# Binding a strand edge and a helical patch on phytanoyl-CoA dioxygenase

This site on phytanoyl-CoA dioxygenase from Obtectomera posed a mixed chemical problem. A binder had to pair with the backbone of an exposed strand and cover nonpolar side chains on and between nearby helices, while accommodating the charged residues around both.

Target sequence: MMNWSGATKVLPKNCSTGISGYNISPEQFRFYNENGFLVIKGLIDFESLYAYKRQFVAVCNGTVERGQLLTIVREPSLLGKGLKPEDYVNKLHDICYDEVFGRYVEDPRLLHVLSQFIGDEITAVNSMLINKPPGSERHPPHQDLYYFPFRPADKIIAAWTAIDPVTIENGSLFLVPGSHRANTIYPHGNIGIKKKLYHGILNEEQLAPPQRVIHLEMEPGDTVFFHPLIIHGSGPNITNRYRKSMTCHFMNSNCQYIDVRGTVQDGIVREIEAEGRRRGFEVSFEDQWRYKSKQVKGHVRSNL

Starting minibinder, 73 residues: FILSFKLKDKEDEKRLKKAAKKMFKTESDDFIIKDPEANTEEAGMIAAFFVILAAKRLGISLKSLTIDITLLP

Computed backbone of the complex, before any changes:
Amino acid sequence: MMNWSGATKVLPKNCSTGISGYNISPEQFRFYNENGFLVIKGLIDFESLYAYKRQFVAVCNGTVERGQLLTIVREPSLLGKGLKPEDYVNKLHDICYDEVFGRYVEDPRLLHVLSQFIGDEITAVNSMLINKPPGSERHPPHQDLYYFPFRPADKIIAAWTAIDPVTIENGSLFLVPGSHRANTIYPHGNIGIKKKLYHGILNEEQLAPPQRVIHLEMEPGDTVFFHPLIIHGSGPNITNRYRKSMTCHFMNSNCQYIDVRGTVQDGIVREIEAEGRRRGFEVSFEDQWRYKSKQVKGHVRSNL
Amino acid sequence: FILSFKLKDKEDEKRLKKAAKKMFKTESDDFIIKDPEANTEEAGMIAAFFVILAAKRLGISLKSLTIDITLLP
């Protein structure tokens, strides 16, 4: 059995060695265009994954200096009493400037694959390490483009890399193959318990019925690339282990910011801009993303 | 939620905390938002964004800025 969840047992002998220069075949491009996702097995090597896991634990325990802007979101009610710091950290946001985590968004193996989908000038716009500790809830079906004011959608792509083994029981990604092809953002709203809001599509029964949903079980180092319009989510983690993953959205650096007021995205725009005025800032929804982005290929620059 | 932040330069940290107290209309050094409907990761990240903007307005370097969001039970 493979056991990556921080156990002290012997590491798997089939650890990913990573793949440099992976070329996407015409058949794989067709699969991605038709289904909205593509899995590449073993893209990222075990030593990199282990470094990310160690850094995460050190950040949770406060034993290392954090990278600039790195934001920890803690959810103490998630796991109950007597837990280690790691047990109630669901995810880290804005990891691209961290000395260790930043290696992921700048990984030449990842960037080589990304450039075949979105071109040679690449900007990272939404970087996270997701811990998904024991007891983590289902993340309902949603579309990532709902949160983004930049276009075109075909020049945006998510990368999601398993750090731990991913199974249905520990909260695998699930998605609706081909759901990106409608080329539309469906209405999203608050779903679930009020103190713990998850934005998801409002018409889940029609748009993501169980018979259209697939789950992606993945080995450490496997990476899924998926379209920003694909309907996807993640199951609950009902195991006693973490399900760590690294993820980032990337866009062609020439993507344009657009005005999304008066569209289905209007609600999220109003929240941010109204909050800004209450706090003395004249900011736009787009500014949130400009400060968080980093060009990682082509004419590389920091937005800090 | 509770929002807190740190900077290496403690004078800059003090300046930013003063601005944040005005911005969040609180006297607490831990910026506690008790509204149950705002007790979400998304709301916390929006508040973190405004801390970043306040730092930029004050000319404070972001290089050592780190932010913690702790959701309330």
């Amino acid at each position: 059995m493979m056991n990556w969840s921080g156990a002290t047992k012997v590491l798997p002998k089939n650890c990913s060695t990573g793949i440099s220069g992976y070329n996407i075949s015409p058949e794989q491009f067709r699969f991605y265009n038709e289904n909205g996702f593509l899995v590449i097995k073993g893209l990222i090597d075990f030593e990199s994954l282990y470094a990310y896991k160690r850094q995460f634990v050190a950040v949770c325990n406060g034993t290392v200096e954090r990278g600039q802007l790195l934001t920890i979101v803690r959810e103490p009610s998630l796991l109950g009493k007597g837990l280690k710091p790691e047990d109630y950290v669901n995810k880290l946001h804005d990891i691209c400037y961290d000395e260790v985590f930043g290696r992921y968004v700048e990984d030449p193996r990842l960037l080589h694959v990304l450039s075949q989908f979105i071109g040679d000038e690449i900007t990272a716009v939404n970087s996270m390490l997701i811990n998904k500790p024991p007891g983590s809830e289902r993340h309902p079906p949603h579309q990532d483009l709902y949160y983004f004011p930049f276009r075109p959608a075909d020049k945006i792509i998510a990368a999601w890399t398993a750090i731990d083994p991913v199974t249905i029981e520990n909260g695998s990604l699930f998605l609706v193959p081909g759901s990106h092809r409608a080329n539309t953002i469906y209405p999203h709203g608050n779903i679930g318990i009020k103190k713990k809001l998850y934005h998801g599509i409002l018409n889940e029964e029609q748009l993501a019925p169980p018979q259209r949903v697939i789950h992606l079980e993945m080995e450490p180092g496997d990476t899924v690339f998926f379209h920003p319009l694909i309907i996807h989510g993640s199951g609950p983690n009902i195991t006693n282990r973490y399900r760590k993953s690294m993820t980032c959205h990337f866009m062609n650096s020439n993507c344009q910011y657009i005005d999304v007021r008066g569209t289905v995205q209007d609600g999220i725009v109003r929240e941010i801009e109204a909050e800004g005025r209450r706090r003395g800032f004249e900011v736009s929804f787009e500014d949130q993303w400009r400060y968080k982005s980093k060009q990682v290929k082509g004419h590389v620059r920091s937005n800090l | 939620f509770i929002l807190s932040f740190k900077l290496k330069d403690k004078e800059d940290e003090k300046r930013l905390k003063k601005a944040a107290k005005k911005m969040f209309k609180t006297e607490s050094d831990d910026f506690i938002i008790k509204d149950p409907e705002a007790n979400t990761e998304e709301a916390g990240m929006i508040a973190a964004f405004f801390v970043i903007l306040a730092a930029k307005r004050l000319g404070i370097s972001l290089k050592s800025l780190t932010i913690d969001i702790t959701l309330l039970p």

The binder laid its third strand along the target strand and its second helix across the helical patch. All structures and outcomes here came from computation, and no affinity was measured. Each candidate was made from, and compared with, the best design so far, called the reference. Edits were carried forward only where stated.

## The helical patch and its rim

The first candidate carried R57→K in binder helix 2, where the arginine had rested against target F281. Predicted affinity was essentially unchanged. Lysine only grazed the ring, suggesting that this contact contributed little.

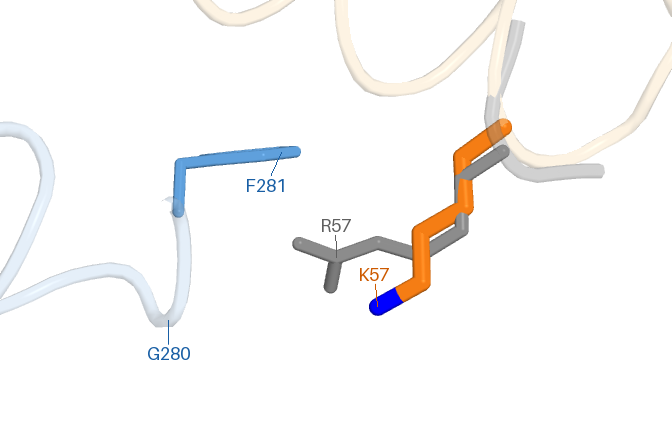
R57→K beside target G280 and F281, with the old side chain gray, the new one orange and target residues blue. Dashes in these pictures mark polar contacts in a single prediction; only those that persist from model to model count as bonds in the text.

The edit I46→R replaced a helix 2 isoleucine that lay against target I272 and E275. Predicted affinity increased, and this candidate became the reference. Arginine kept the contact with target I272 and formed salt bridges with target E271 and E275. Its hydrocarbon stem and positive tip probably suited a nonpolar spot bordered by acids.

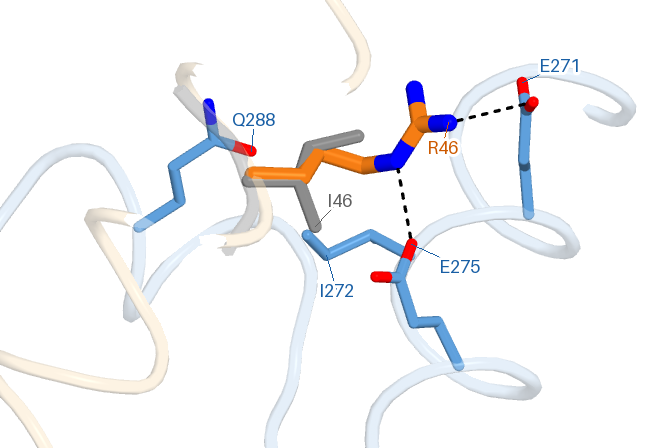
I46→R with target E271, I272, E275 and Q288.

One turn along, F50→M exchanged a ring that covered target I272, E275, G276, R279, F281 and V283. The candidate was expected to bind about as well as the reference. Methionine lost touch with target I272 and F281 but reached the others, so a flexible nonpolar chain apparently sufficed.

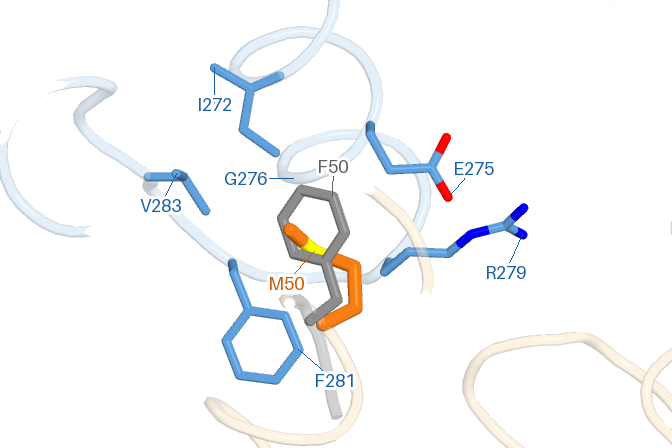
F50→M among target I272, E275, G276, R279, F281 and V283.

## The paired strand and helix 1

In binder strand 3, D68→E lengthened an acid that formed salt bridges with target R66 and R74. Predicted affinity held steady. Glutamate kept only the bridge to target R74 and leaned on target I72, suggesting that the acid did not need to reach both arginines.

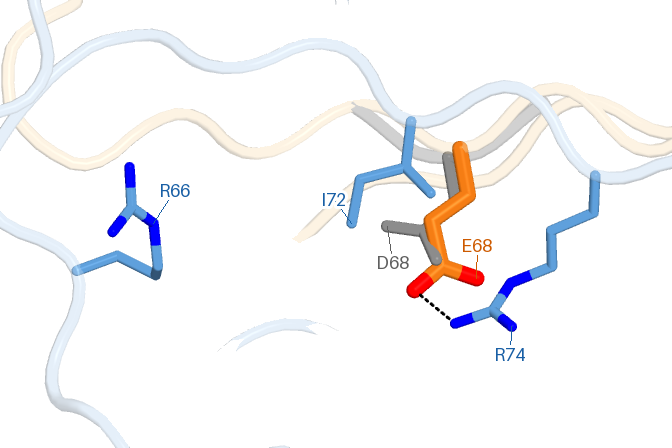
D68→E with target R66, I72 and R74.

The next candidate combined M23→W in helix 1 with T70→Y in strand 3. The methionine had touched target R279 and F281, and the threonine target R74 and P76. A weaker binder was expected. Tryptophan preserved the old contacts, whereas tyrosine shifted to target V73, and backbone hydrogen bonds to target L70 and R74 were lost. Disturbed strand pairing was a plausible cause, although neither edit was tested alone.

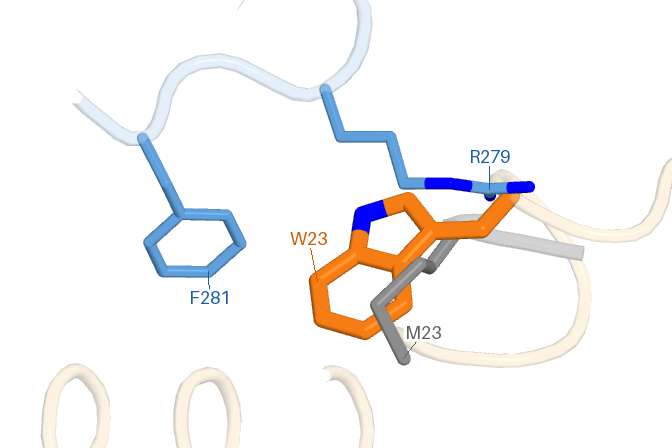
M23→W beside target R279 and F281.

Another pair, K8→S and F24→Y, changed a loop lysine that formed a salt bridge with target E65 and a helix 1 ring that lay against target R279. Together they made little difference to predicted affinity. Serine had no lasting contact, while tyrosine stayed on target R279. The lost bridge may have been worth little, as is common for ion pairs exposed to water.

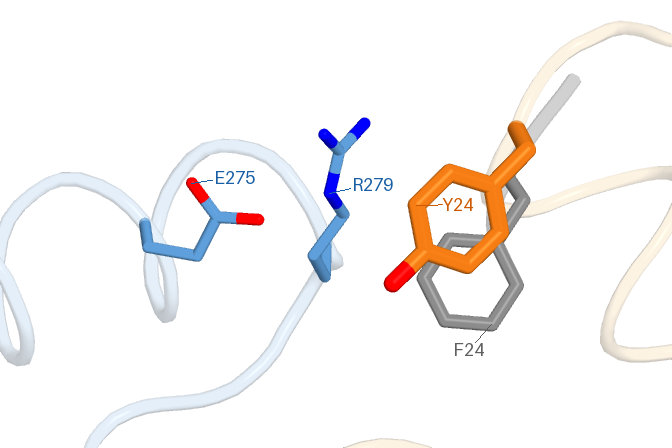
F24→Y near target E275 and R279.

The edit I67→F enlarged a strand 3 residue that touched target T71 and shared backbone hydrogen bonds with target L70 and I72. Predicted affinity increased greatly, and the edit joined R46 in the reference. Phenylalanine retained those interactions, and its backbone gained a hydrogen bond to target R66. The ring may have seated the strand better, although the modest change in contacts did not fully explain so large a gain.

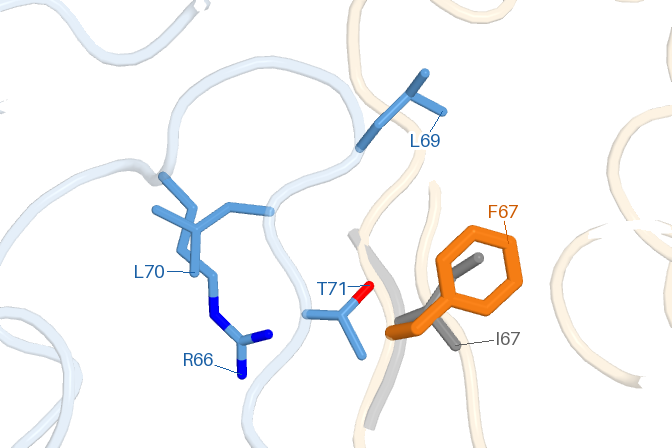
I67→F with target R66, L69, L70 and T71.

## Around target F281 and R74

On this new reference, R57→K removed an arginine that touched target F281 and hydrogen-bonded to the backbone of target G280. No real change in affinity was predicted. Lysine lacked the hydrogen bond and scarcely reached the ring, so both interactions seemed dispensable.

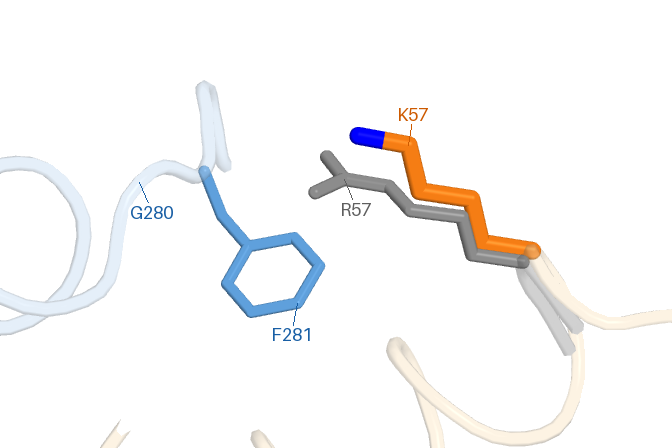
R57→K beside target G280 and F281.

The edits F50→N and L71→W came together. The phenylalanine had covered target E275, G276, R279 and F281, while the leucine, just past strand 3, paired its backbone with target R74. Predicted affinity decreased. Asparagine touched only target F281. Tryptophan kept the backbone bond and met target V73 and E75, while binder E41 lost its contacts with target V73 and H93. Either uncovering the helical patch or crowding the strand's end could have been responsible.

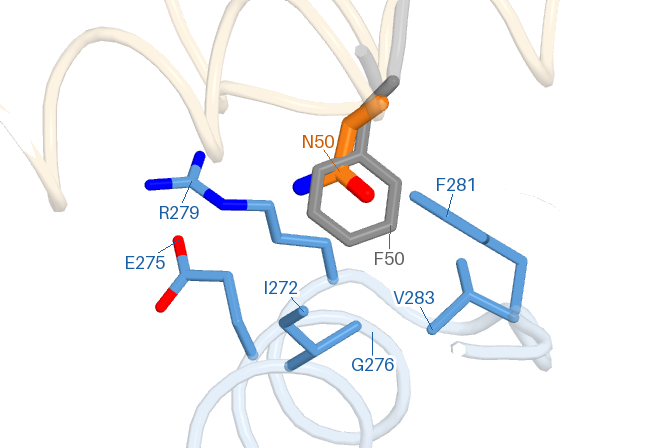
F50→N among target I272, E275, G276, R279, F281 and V283.

Next, F1→M, at a strand 1 position with no stable target contact, accompanied R57→K, at the arginine that met target G280 and F281. The candidate matched the reference in predicted affinity. Methionine found no partner on the target and lysine merely brushed those two residues, consistent with minor roles for both positions.

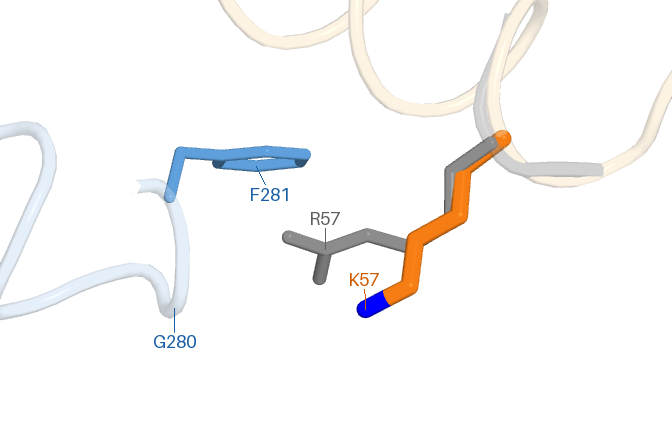
R57→K near target G280 and F281.

With D68→Y, a neutral ring replaced the strand 3 acid that bridged target R66 and R74. This candidate was expected to be a much weaker binder. Tyrosine lay against target I72 and R74, but both salt bridges vanished, as did the hydrogen bond from binder F67 to target R66. Since glutamate had been tolerated, losing the negative charge was the likely cause, perhaps compounded by bulk.

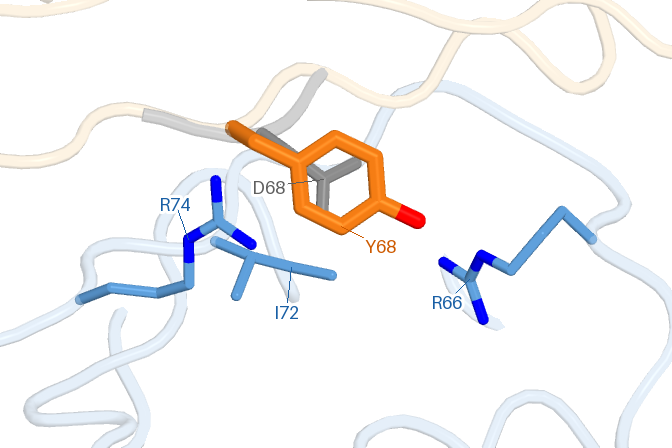
D68→Y with target R66, I72 and R74.

## Along helix 2

The edit R46→K shortened the residue that touched target I272 and bridged target E271 and E275. Predicted affinity stayed level. Lysine gave up the bridge to target E275 but kept the other interactions, so a long cation paired with target E271 appeared to be enough.

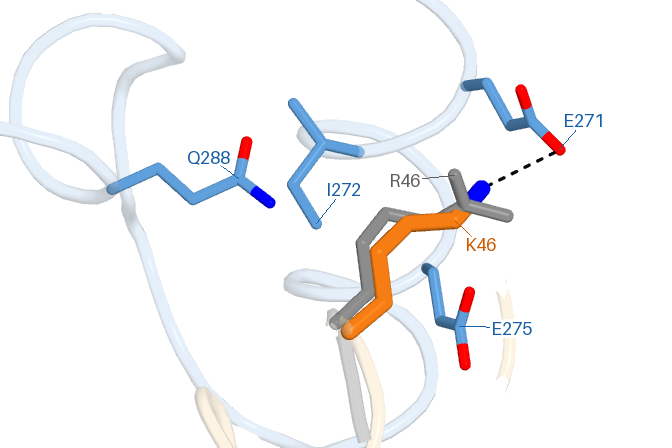
R46→K with target E271, I272, E275 and Q288.

Farther along the helix, K56→N replaced a lysine lying against target Y291. The candidate was expected to be neither stronger nor weaker as a binder. Asparagine hydrogen-bonded to that tyrosine, and binder L62 also came into contact with it. The new bond may only have repaid the cost of displacing water.

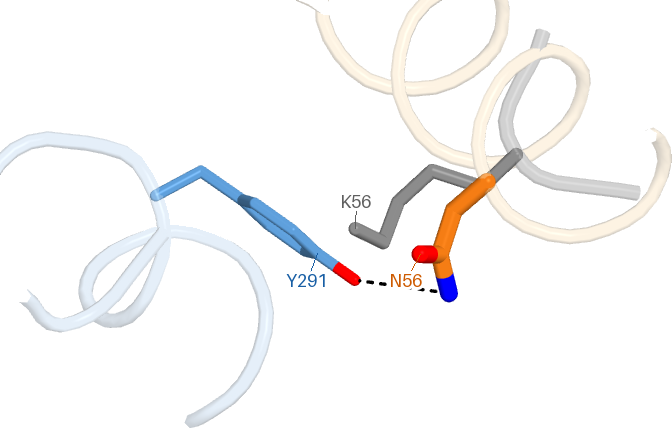
K56→N beside target Y291.

The edit A54→L enlarged a helix residue that only just reached target F281. Predicted affinity hardly moved. Leucine made fuller contact with the ring, but extra nonpolar surface here seemed to add little.

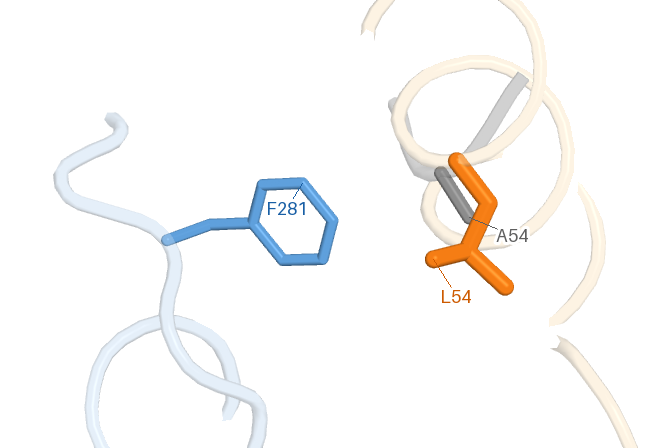
A54→L beside target F281.

One candidate joined F31→I, at a strand 2 position without lasting target contact, to K56→E, at the lysine resting on target Y291. It was expected to be a stronger binder, and both edits entered the reference. Isoleucine made no stable contact either, while glutamate both touched and hydrogen-bonded to target Y291. Binder L62 also met that tyrosine, and target V283 traded its contact with binder L53 for contacts with binder F49 and F50.

Asparagine had formed a hydrogen bond here without benefit, so that bond alone was an unlikely explanation. The reversed charge, the retained packing or an effect of I31 on the binder's fold could each have contributed.

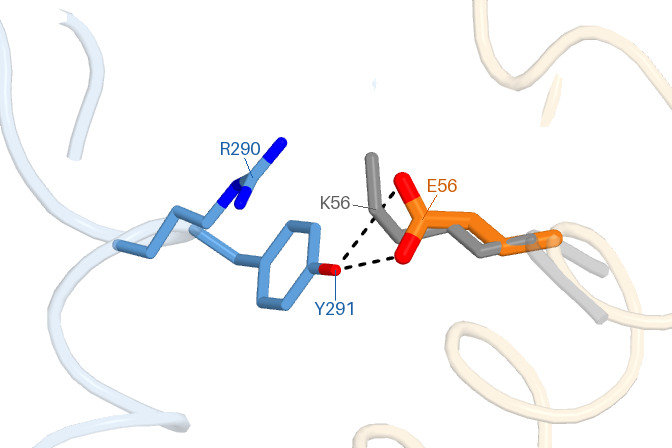
K56→E with target R290 and Y291.

## The binder's tail and the target's acidic rim

In the binder's terminal loop, L72→Y replaced a leucine that skimmed target P76. Predicted affinity remained about the same. Tyrosine made no persistent contact, and neighbouring binder P73 moved from target P76 to S77, suggesting an adaptable tail.

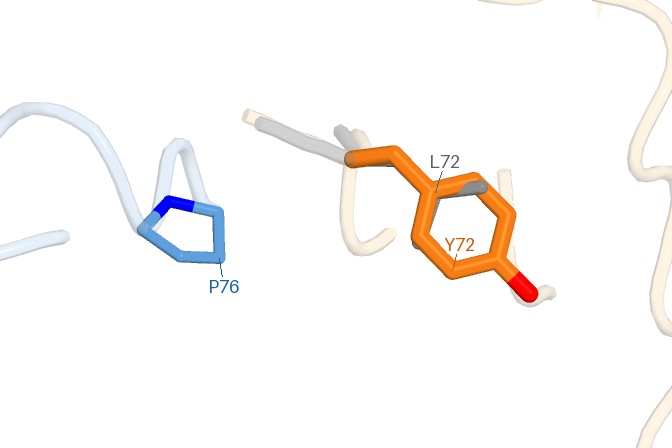
L72→Y near target P76.

The edit R46→K was then made on the updated reference, where arginine still touched target I272 and bridged target E271 and E275. Comparable binding was predicted. Lysine held target E271 and I272, again implying that the second salt bridge was optional.

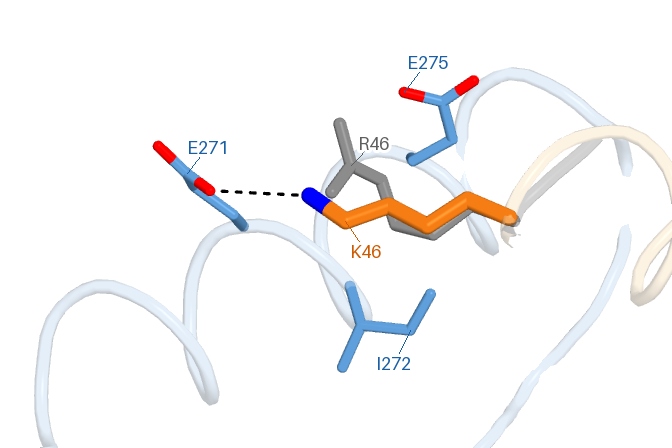
R46→K with target E271, I272 and E275.

## The interface as a whole

The best design carried F31→I, I46→R, K56→E and I67→F. Its interface was modelled with confidence, and it was expected to be a far stronger binder than the start.

Its sequence: FILSFKLKDKEDEKRLKKAAKKMFKTESDDIIIKDPEANTEEAGMRAAFFVILAAERLGISLKSLTFDITLLP

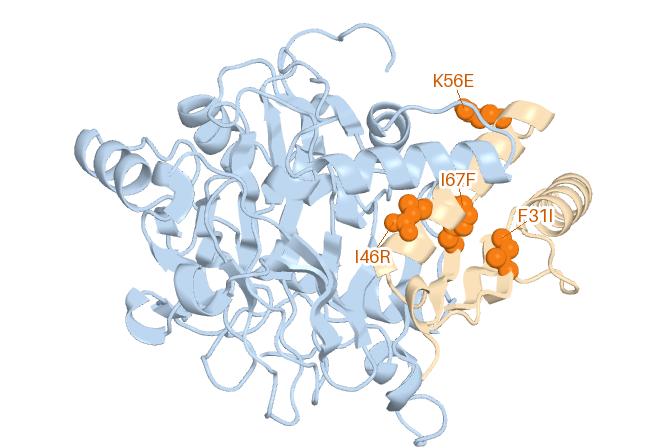
The final complex, with the target pale blue, the binder pale orange and side chains that differ from the start as orange spheres.

Along the target strand, the predictions favored continuous backbone pairing through binder positions 67, 69 and 71, with phenylalanine at 67 over target T71 and an acid at 68 facing target R74. On helix 2, they favored a long positive side chain at 46 beside target E271 and a sizeable nonpolar one at 50. Glutamate at 56, against target Y291, was favored in company with isoleucine at 31. Binder E41, M45, F49, I52 and L53 also lined the interface, but were never varied.

The predictions tolerated the substitutions made at binder positions 1, 8, 24, 54, 57 and 72. They argued most strongly against replacing the acid at 68 with a neutral ring. With less certainty about the individual causes, they also disfavored bulky aromatics at both 23 and 70, and a small polar residue at 50 combined with tryptophan at 71.